The site on the PH domain of human beta-1-syntrophin posed a mixed chemical problem. Aliphatic and aromatic side chains lay beside lysine, arginine and glutamate, so an antibody had to cover a greasy surface while accommodating charges of both signs.

Target sequence: EIRHLGWLAEKVPGESKKQWKPALVVLTEKDLLIYDSMPRRKEAWFSPVHTYPLLATRLVHSGPGKGSPQAGVDLSFATRTGTRQGIETHLFRAETSRDLSHWTRSIVQGCH

Starting antibody Fv: VH: QVQLVQSGAEVKKPGSSVKVSCKASGGGRFIIYYSWVRQAPGQGLEYLGYILPIFDTTRYNQKFKGRVTITADKSTSTAYMELSSLRSEDTAVYYCAREEFFFRTQKMKEYWGQGTMVTVSS VL: DVVMTQSPLSLPVTLGQPASISCRSSQSLLDELGNNFLYWFQQRPGQSPRRLIYKVSNLDSGVPDRFSGSGSGTDFTLKISRVEAEDVGVYYCMQESHDPETFGQGTKLEIK

Computed backbone of the complex, before any changes:
């Protein structure tokens, strides 16, 4: 079941430049699914480029949410996922403070 | 359980347009495609195109390019197919189909409307 | 457009006996990932079509296991191990590997 989905900007790793790329992100009951573009074939919905299990994922950074005096200053959040190869940290940017609040709240609820 | 209910039969003159609706008894945050397929009397099935409503993405069979428009209203869970410049060859039953994607089971579930007869005659 | 050719076009079968329907595509349906986007539909008299099988061999929800599909590339087969009275209708193959999606001409299954 899908709990939330939308476009986010994701930080490009391994570069000294501050590059962001679009990512289509789908939050299910168990996973955070990452797509680098909208699937061209219907079957590709089942083939995300990354899957971050919520059981192994934590929210480790979030800008101020909607309703904060500093809303809109920092629209980013970061997740940390434990994998067999180690810990991965991923940085995302929402378009609005409302979207940021919705993503971070939904992720925290799913990580439980 | 999703049910698709299509609008009623239509009789049209050549050169006119028809717009068929397809209302789903469900909705939500699913990845959903609506597809349109037609079947001329005594004939097989012919694909018209689809819409992915969440991103308003459409794709049309090039045979019908310029004459077919597929839209959706997410608030009412209703898809529409409009066919313009009607010809007698467009006489057919028009079906809508809805595909829902279930990520937990990695399955696609498909539902069909009852069909809408469109008759084009002078 | 990819032409989907079914044989036979008419298939009278004795109740309880097996039935087999062939579908051949004018172009290979196999993609670079090993997927064949080939589907089978059943249309009972007076009813809307119903998908039976997706991606060659996967049964749709609620489809009896007496139905099976096989094939790859350009040649595909739908089999019914024991035909029942409710199986009467027209069967269509359909491909999604190439734009536009196209159907076979149909195979009418009847009880003789």
């Amino acid at each position: 079941e899908i709990r939330h989905l939308g476009w986010l900007a994701e930080k490009v790793p391994g570069e000294s430049k501050k590059q962001w790329k679009p990512a289509l992100v789908v939050l299910t009951e168990k996973d955070l699914l990452i797509y680098d573009s909208m699937p061209r074939r219907k079957e590709a919905w089942f083939s995300p480029v990354h899957t971050y299990p919520l059981l192994a994922t934590r929210l480790v950074h979030s800008g101020p949410g909607k309703g904060s005096p500093q809303a809109g200053v920092d629209l980013s959040f970061a997740t940390r996922t434990g994998t067999r190869q180690g810990i991965e940290t991923h940085l995302f940017r929402a378009e609005t403070s409302r979207d940021l609040s919705h993503w971070t709240r939904s992720i925290v609820q799913g990580c439980h | 359980q999703v049910q698709l209910v299509q609008s009623g039969a239509e009789v049209k003159k050549p050169g006119s347009s028809v717009k068929v609706s397809c209302k789903a008894s469900g909705g939500g945050r699913f990845i959903i495609y609506y597809s349109w397929v037609r079947q001329a009397p005594g004939q097989g099935l012919e694909y018209l195109g689809y819409i992915l409503p969440i991103f308003d993405t459409t794709r049309y069979n090039q045979k019908f390019k310029g004459r077919v428009t597929i839209t959706a209203d997410k608030s009412t869970s209703t898809a529409y197919m409009e066919l313009s410049s009607l010809r007698s060859e467009d006489t057919a039953v028009y079906y809508c189909a809805r595909e829902e994607f279930f990520f937990r089971t990695q399955k696609m579930k498909e539902y069909w409307g009852q069909g809408t007869m469109v008759t084009v005659s002078s | 457009d990819v032409v989907m050719t079914q044989s036979p076009l008419s298939l009278p079968v004795t109740l309880g006996q097996p039935a087999s329907i062939s579908c051949r595509s004018s172009q290979s349906l196999l993609d670079e990932l090993g997927n064949n986007f080939l589907y089978w539909f059943q249309q009972r008299p007076g009813q809307s079509p119903r998908r039976l099988i997706y991606k060659v061999s996967n049964l749709d929800s609620g489809v009896p296991d007496r139905f099976s599909g096989s094939g790859s590339g350009t040649d595909f087969t739908l089999k019914i191990s024991r035909v029942e009275a409710e199986d009467v209708g027209v069967y269509y193959c359909m491909q999604e590997s190439h734009d536009p999606e196209t159907f076979g001409q149909g195979t009418k299954l009847e009880i003789k």

All structures and outcomes here were computed by prediction, and none was measured in an assay. The prefixes H: and L: mark the binder's heavy and light chains, unprefixed residues belong to the target, and numbering is sequential along each chain.

In the starting model, the heavy-chain loops covered Ile2, Leu5, Leu24, Met38 and the helical residues Trp45 and Phe46. H:Glu99 and L:Glu96 formed salt bridges with Lys42, and L:Lys55 formed one with Glu43.

In the first trial, H:R29N appeared to boost predicted binding. The arginine in CDR-H1 had only grazed Ile2 and Arg3. With asparagine, the main chain hydrogen-bonded to the backbones of Glu1 and Ile2, and the side chain also bonded to the Ile2 backbone. A short amide probably suited this exposed backbone better than a long, charged side chain did. The change was kept.

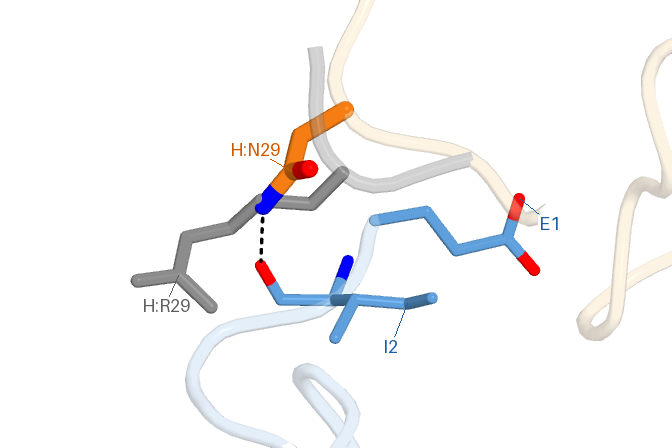
H:R29N near Glu1 and Ile2, with the old binder laid onto the new pose, the old side chain gray, the new one orange and target residues blue. In every panel, a dashed line is a polar contact in that particular model; some don't hold up in repeat predictions, and the text doesn't count them.

Once H:F102P + H:F103L was made, the modelled interaction was greatly strengthened. Position 102 in CDR-H3 made only glancing contact before and after. H:Leu103 kept the phenylalanine's contacts with Ile2, Thr28, Leu33, Trp45 and Phe46 and also reached Val26, while H:Gln106 gained a hydrogen bond to the Phe46 backbone. Leucine may have fitted this hydrophobic patch better, and proline may have stiffened the loop, but their shares could not be separated. Both were carried forward.

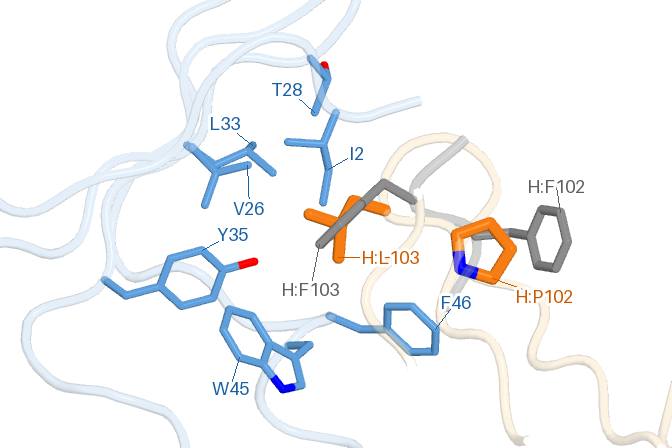
H:F102P + H:F103L with Ile2, Val26, Thr28, Leu33, Trp45 and Phe46.

The next trial was H:F101L + H:P102N. It left predicted binding about the same. H:Leu101 lay against Lys42 and Phe46, as the phenylalanine had, and added Trp45, while position 102 still only brushed Phe46. Small gains elsewhere may have been offset by losses, including the contact of H:Leu103 with Ile2. Neither change was kept.

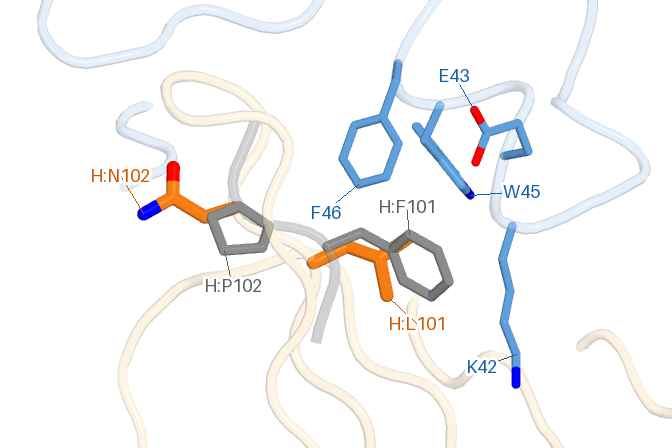
H:F101L + H:P102N beside Lys42, Glu43, Trp45 and Phe46.

Per the prediction, H:F30T + L:F37L appeared to boost binding slightly. Position 30 in CDR-H1 had little contact with either side chain. In CDR-L1, L:Phe37 had rested against Arg41 and Glu43, whereas leucine merely skimmed Arg41. These reduced contacts did not explain the gain, and neither change was tested alone. The pair became part of the best design so far.

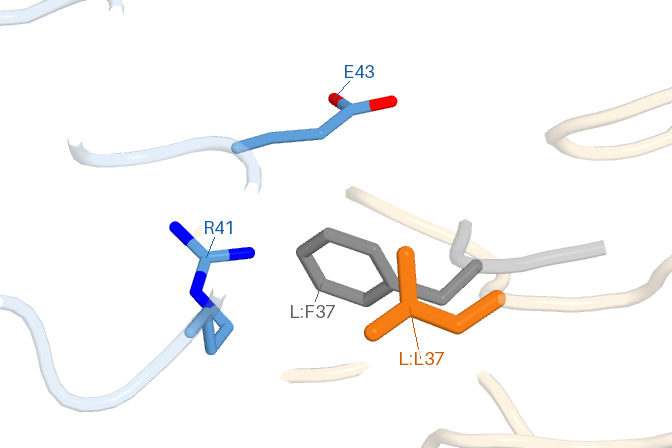
L:F37L beside Arg41 and Glu43.

With H:F101L + H:Q106E in place, the computed interaction was severely undermined. H:Leu101 again added Trp45. Further along CDR-H3, glutamate stayed against Phe46 but lost the glutamine's hydrogen bond to its backbone, and contacts with Met38 and Ile2 were lost elsewhere. A carboxylate cannot donate a hydrogen bond and is costly to shield from water. Since H:F101L had been tolerated in another pairing, the new charge was a plausible cause, though not an isolated one. The pair was dropped.

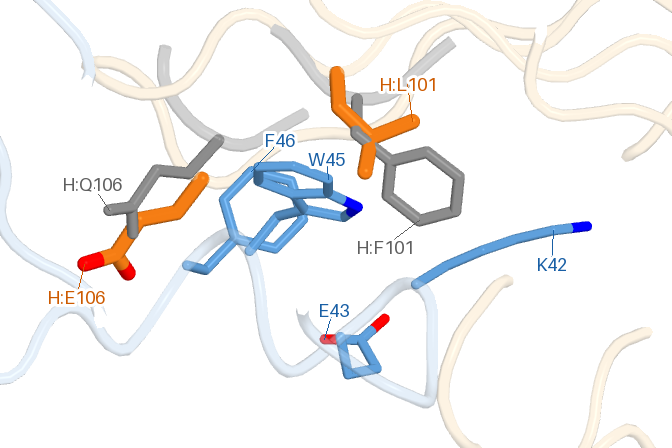
H:F101L + H:Q106E with Lys42, Glu43, Trp45 and Phe46.

Then came H:P102F + H:Q106L, which made little difference to expected binding. H:Phe102 reached Glu1, and H:Arg104 formed a salt bridge with the same residue. H:Leu106 gave up the backbone hydrogen bond and most of its contact with Phe46. The gains around Glu1 may have balanced these losses, and the best design so far stood.

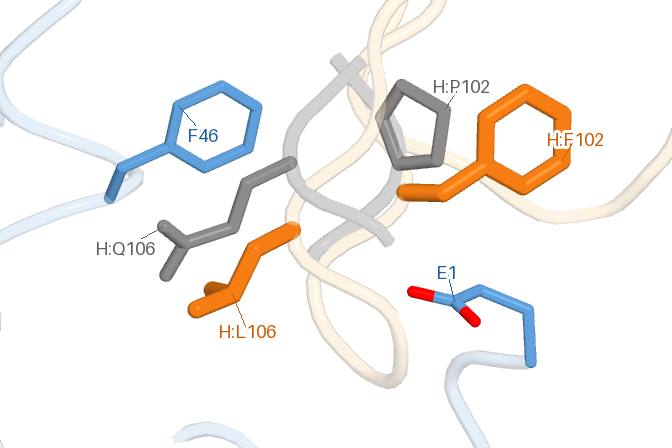
H:P102F + H:Q106L near Glu1 and Phe46.

In the model, H:P102R + H:M108I appeared neutral for binding. Arginine made only slight contact with Glu1 and Phe46, and isoleucine took over the methionine's packing against Phe46, as a similarly sized hydrophobic residue often can. The H:Gln106 hydrogen bond disappeared without a net penalty. Neither change was retained.

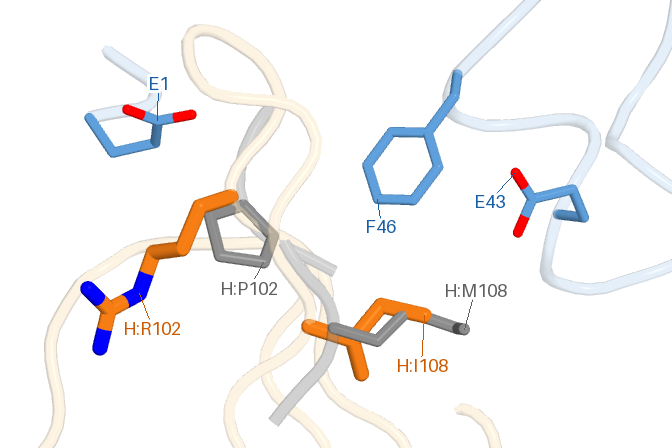
H:P102R + H:M108I with Glu1, Glu43 and Phe46.

Once H:I31L + H:F101L was made, the predicted interaction was weakened. In CDR-H1, H:Leu31 still met Ile2 and Trp45, and H:Leu101 again added Trp45. The losses fell elsewhere: H:Tyr33 lost its packing against Trp45, H:Tyr50 against Lys42 and H:Thr57 against Met38. The altered shapes may have disturbed neighboring side chains, although neither change could be blamed alone. Both were discarded.

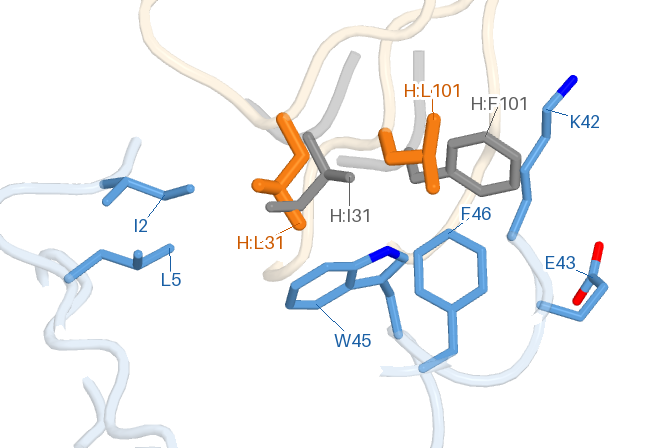
H:I31L + H:F101L among Ile2, Leu5, Lys42, Trp45 and Phe46.

The following trial combined H:F55L + L:S97T. It helped predicted binding slightly. Leucine in CDR-H2 covered Leu5, Leu24, Met38 and Trp45 just as phenylalanine had, suggesting that this patch did not require a ring. In CDR-L3, serine had no steady contact in the best design so far, whereas the threonine backbone hydrogen-bonded to Arg41. H:Ile54 also reached Ile2, and L:Leu37 settled against Arg41. Either change could have supplied the benefit, and both were kept.

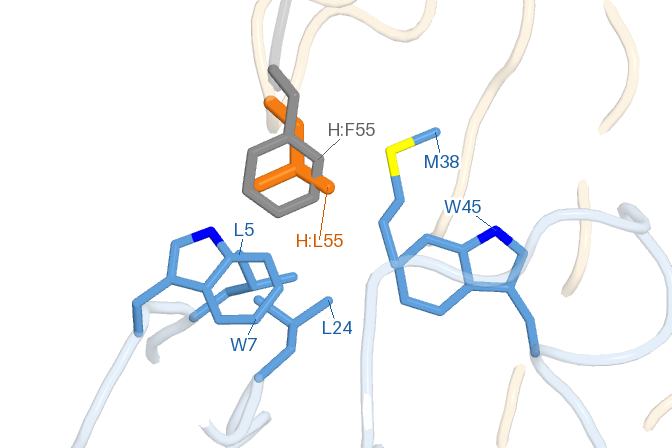
H:F55L with Leu5, Trp7, Leu24, Met38 and Trp45.

By the computation, H:P102K appeared neutral. Like proline, lysine hardly met the target, only grazing Glu1 and Phe46. Contacts around Glu43 were reshuffled, with the L:Lys55 salt bridge lost and a hydrogen bond from L:Tyr39 gained. This single change suggested that proline's rigidity was not essential, but proline stayed.

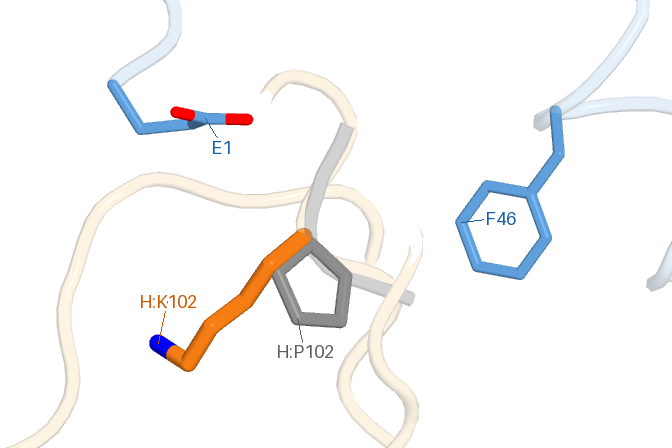
H:P102K near Glu1 and Phe46.

After H:Q106R, the modelled interaction remained about as strong as in the best design so far. Arginine lay against Phe46 without the backbone hydrogen bond, so that bond seemed dispensable. The earlier penalty with glutamate therefore more likely reflected negative charge, or its pairing with H:F101L. Glutamine was retained.

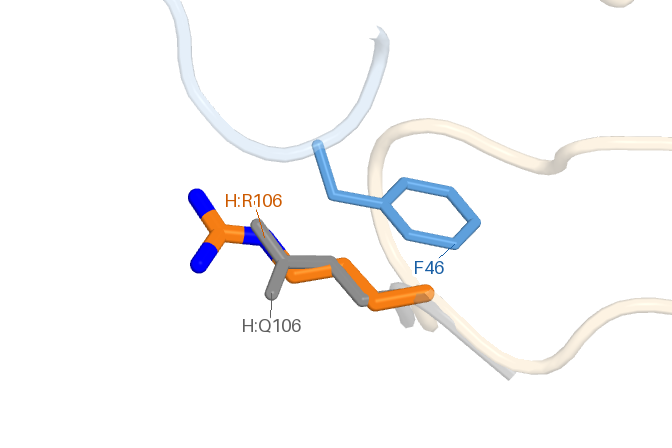
H:Q106R beside Phe46.

Another trial paired H:Y33D + H:F101E, and it hurt predicted binding badly. H:Tyr33 in CDR-H1 had packed against Lys42 and Trp45 and hydrogen-bonded to Trp45, while H:Phe101 had covered Lys42 and Phe46. The variant could not be placed reliably on the target, so its contacts were unknown. Acids might seem suited to a nearby lysine, but these probably removed important nonpolar packing and crowded negative charge near the glutamates already serving Lys42. The pair was dropped.

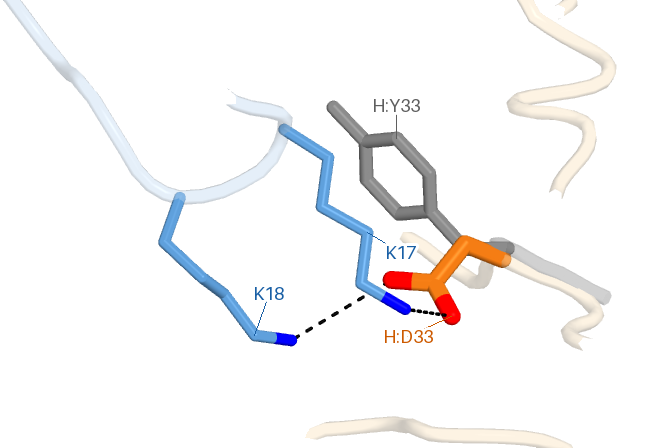
H:Y33D with Lys17 and Lys18, the old binder laid onto the new pose.

Per the prediction, H:I31M appeared neutral for binding. Isoleucine had touched both Ile2 and Trp45, whereas methionine kept only Trp45. Elsewhere, H:Tyr50 regained Lys42 and H:Leu52 lost Met38. A flexible hydrophobic side chain seemed acceptable here, but isoleucine remained.

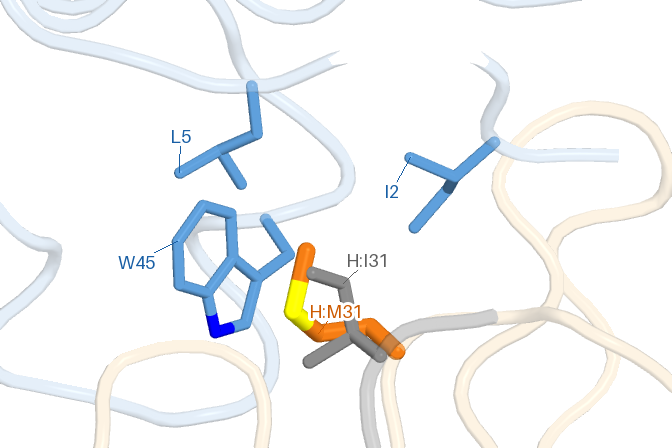
H:I31M near Ile2, Leu5 and Trp45.

Once H:R104E was made, the computed interaction was essentially preserved. The CDR-H3 arginine had scarcely touched Lys30, whereas glutamate packed against it and formed a salt bridge. Exposed ion pairs often yield little because water already solvates both partners, and lost contacts with Met38, Glu43 and the Phe46 backbone may have offset any gain. The change was not kept.

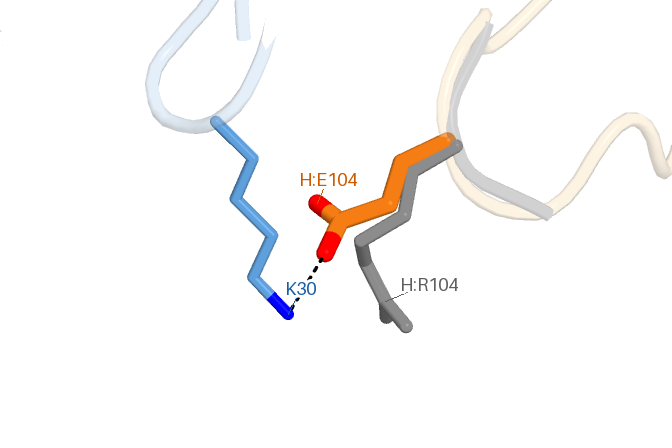
H:R104E beside Lys30.

The best design overall carried H:R29N + H:F30T + H:F55L + H:F102P + H:F103L + L:F37L + L:S97T, and its predicted binding was far better than that of the start.

Final sequences: VH: QVQLVQSGAEVKKPGSSVKVSCKASGGGNTIIYYSWVRQAPGQGLEYLGYILPILDTTRYNQKFKGRVTITADKSTSTAYMELSSLRSEDTAVYYCAREEFPLRTQKMKEYWGQGTMVTVSS VL: DVVMTQSPLSLPVTLGQPASISCRSSQSLLDELGNNLLYWFQQRPGQSPRRLIYKVSNLDSGVPDRFSGSGSGTDFTLKISRVEAEDVGVYYCMQETHDPETFGQGTKLEIK

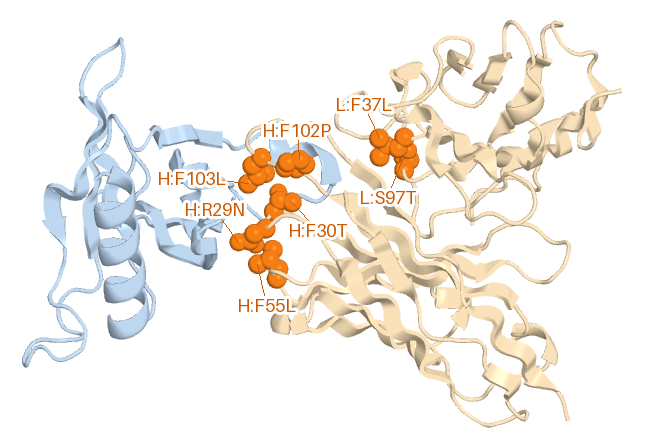
The whole final complex, with the target pale blue, the binder pale orange and side chains that differ from the start as orange spheres.

For this target, the predictions favored a hydrophobic center with polar partners around it. Aliphatic side chains at H:31, H:55 and H:103 surrounded Trp45 and reached Ile2 and the strand residues, supported by H:Leu52 and H:Ile54. Aromatic rings at H:33 and H:101 covered Lys42, Trp45 and Phe46, and a short amide at H:29 bonded to the Ile2 backbone. In the final model, H:Glu99 and L:Glu96 paired with Lys42, L:Asp31 and L:Glu32 with Arg41, and L:Lys55 with Glu43, although these binder positions were never varied.

H:102 tolerated diverse side chains, and H:104 accepted either charge. The predictions argued against replacing both aromatic rings with acids, and against combining leucine at H:101 with either glutamate at H:106 or leucine at H:31.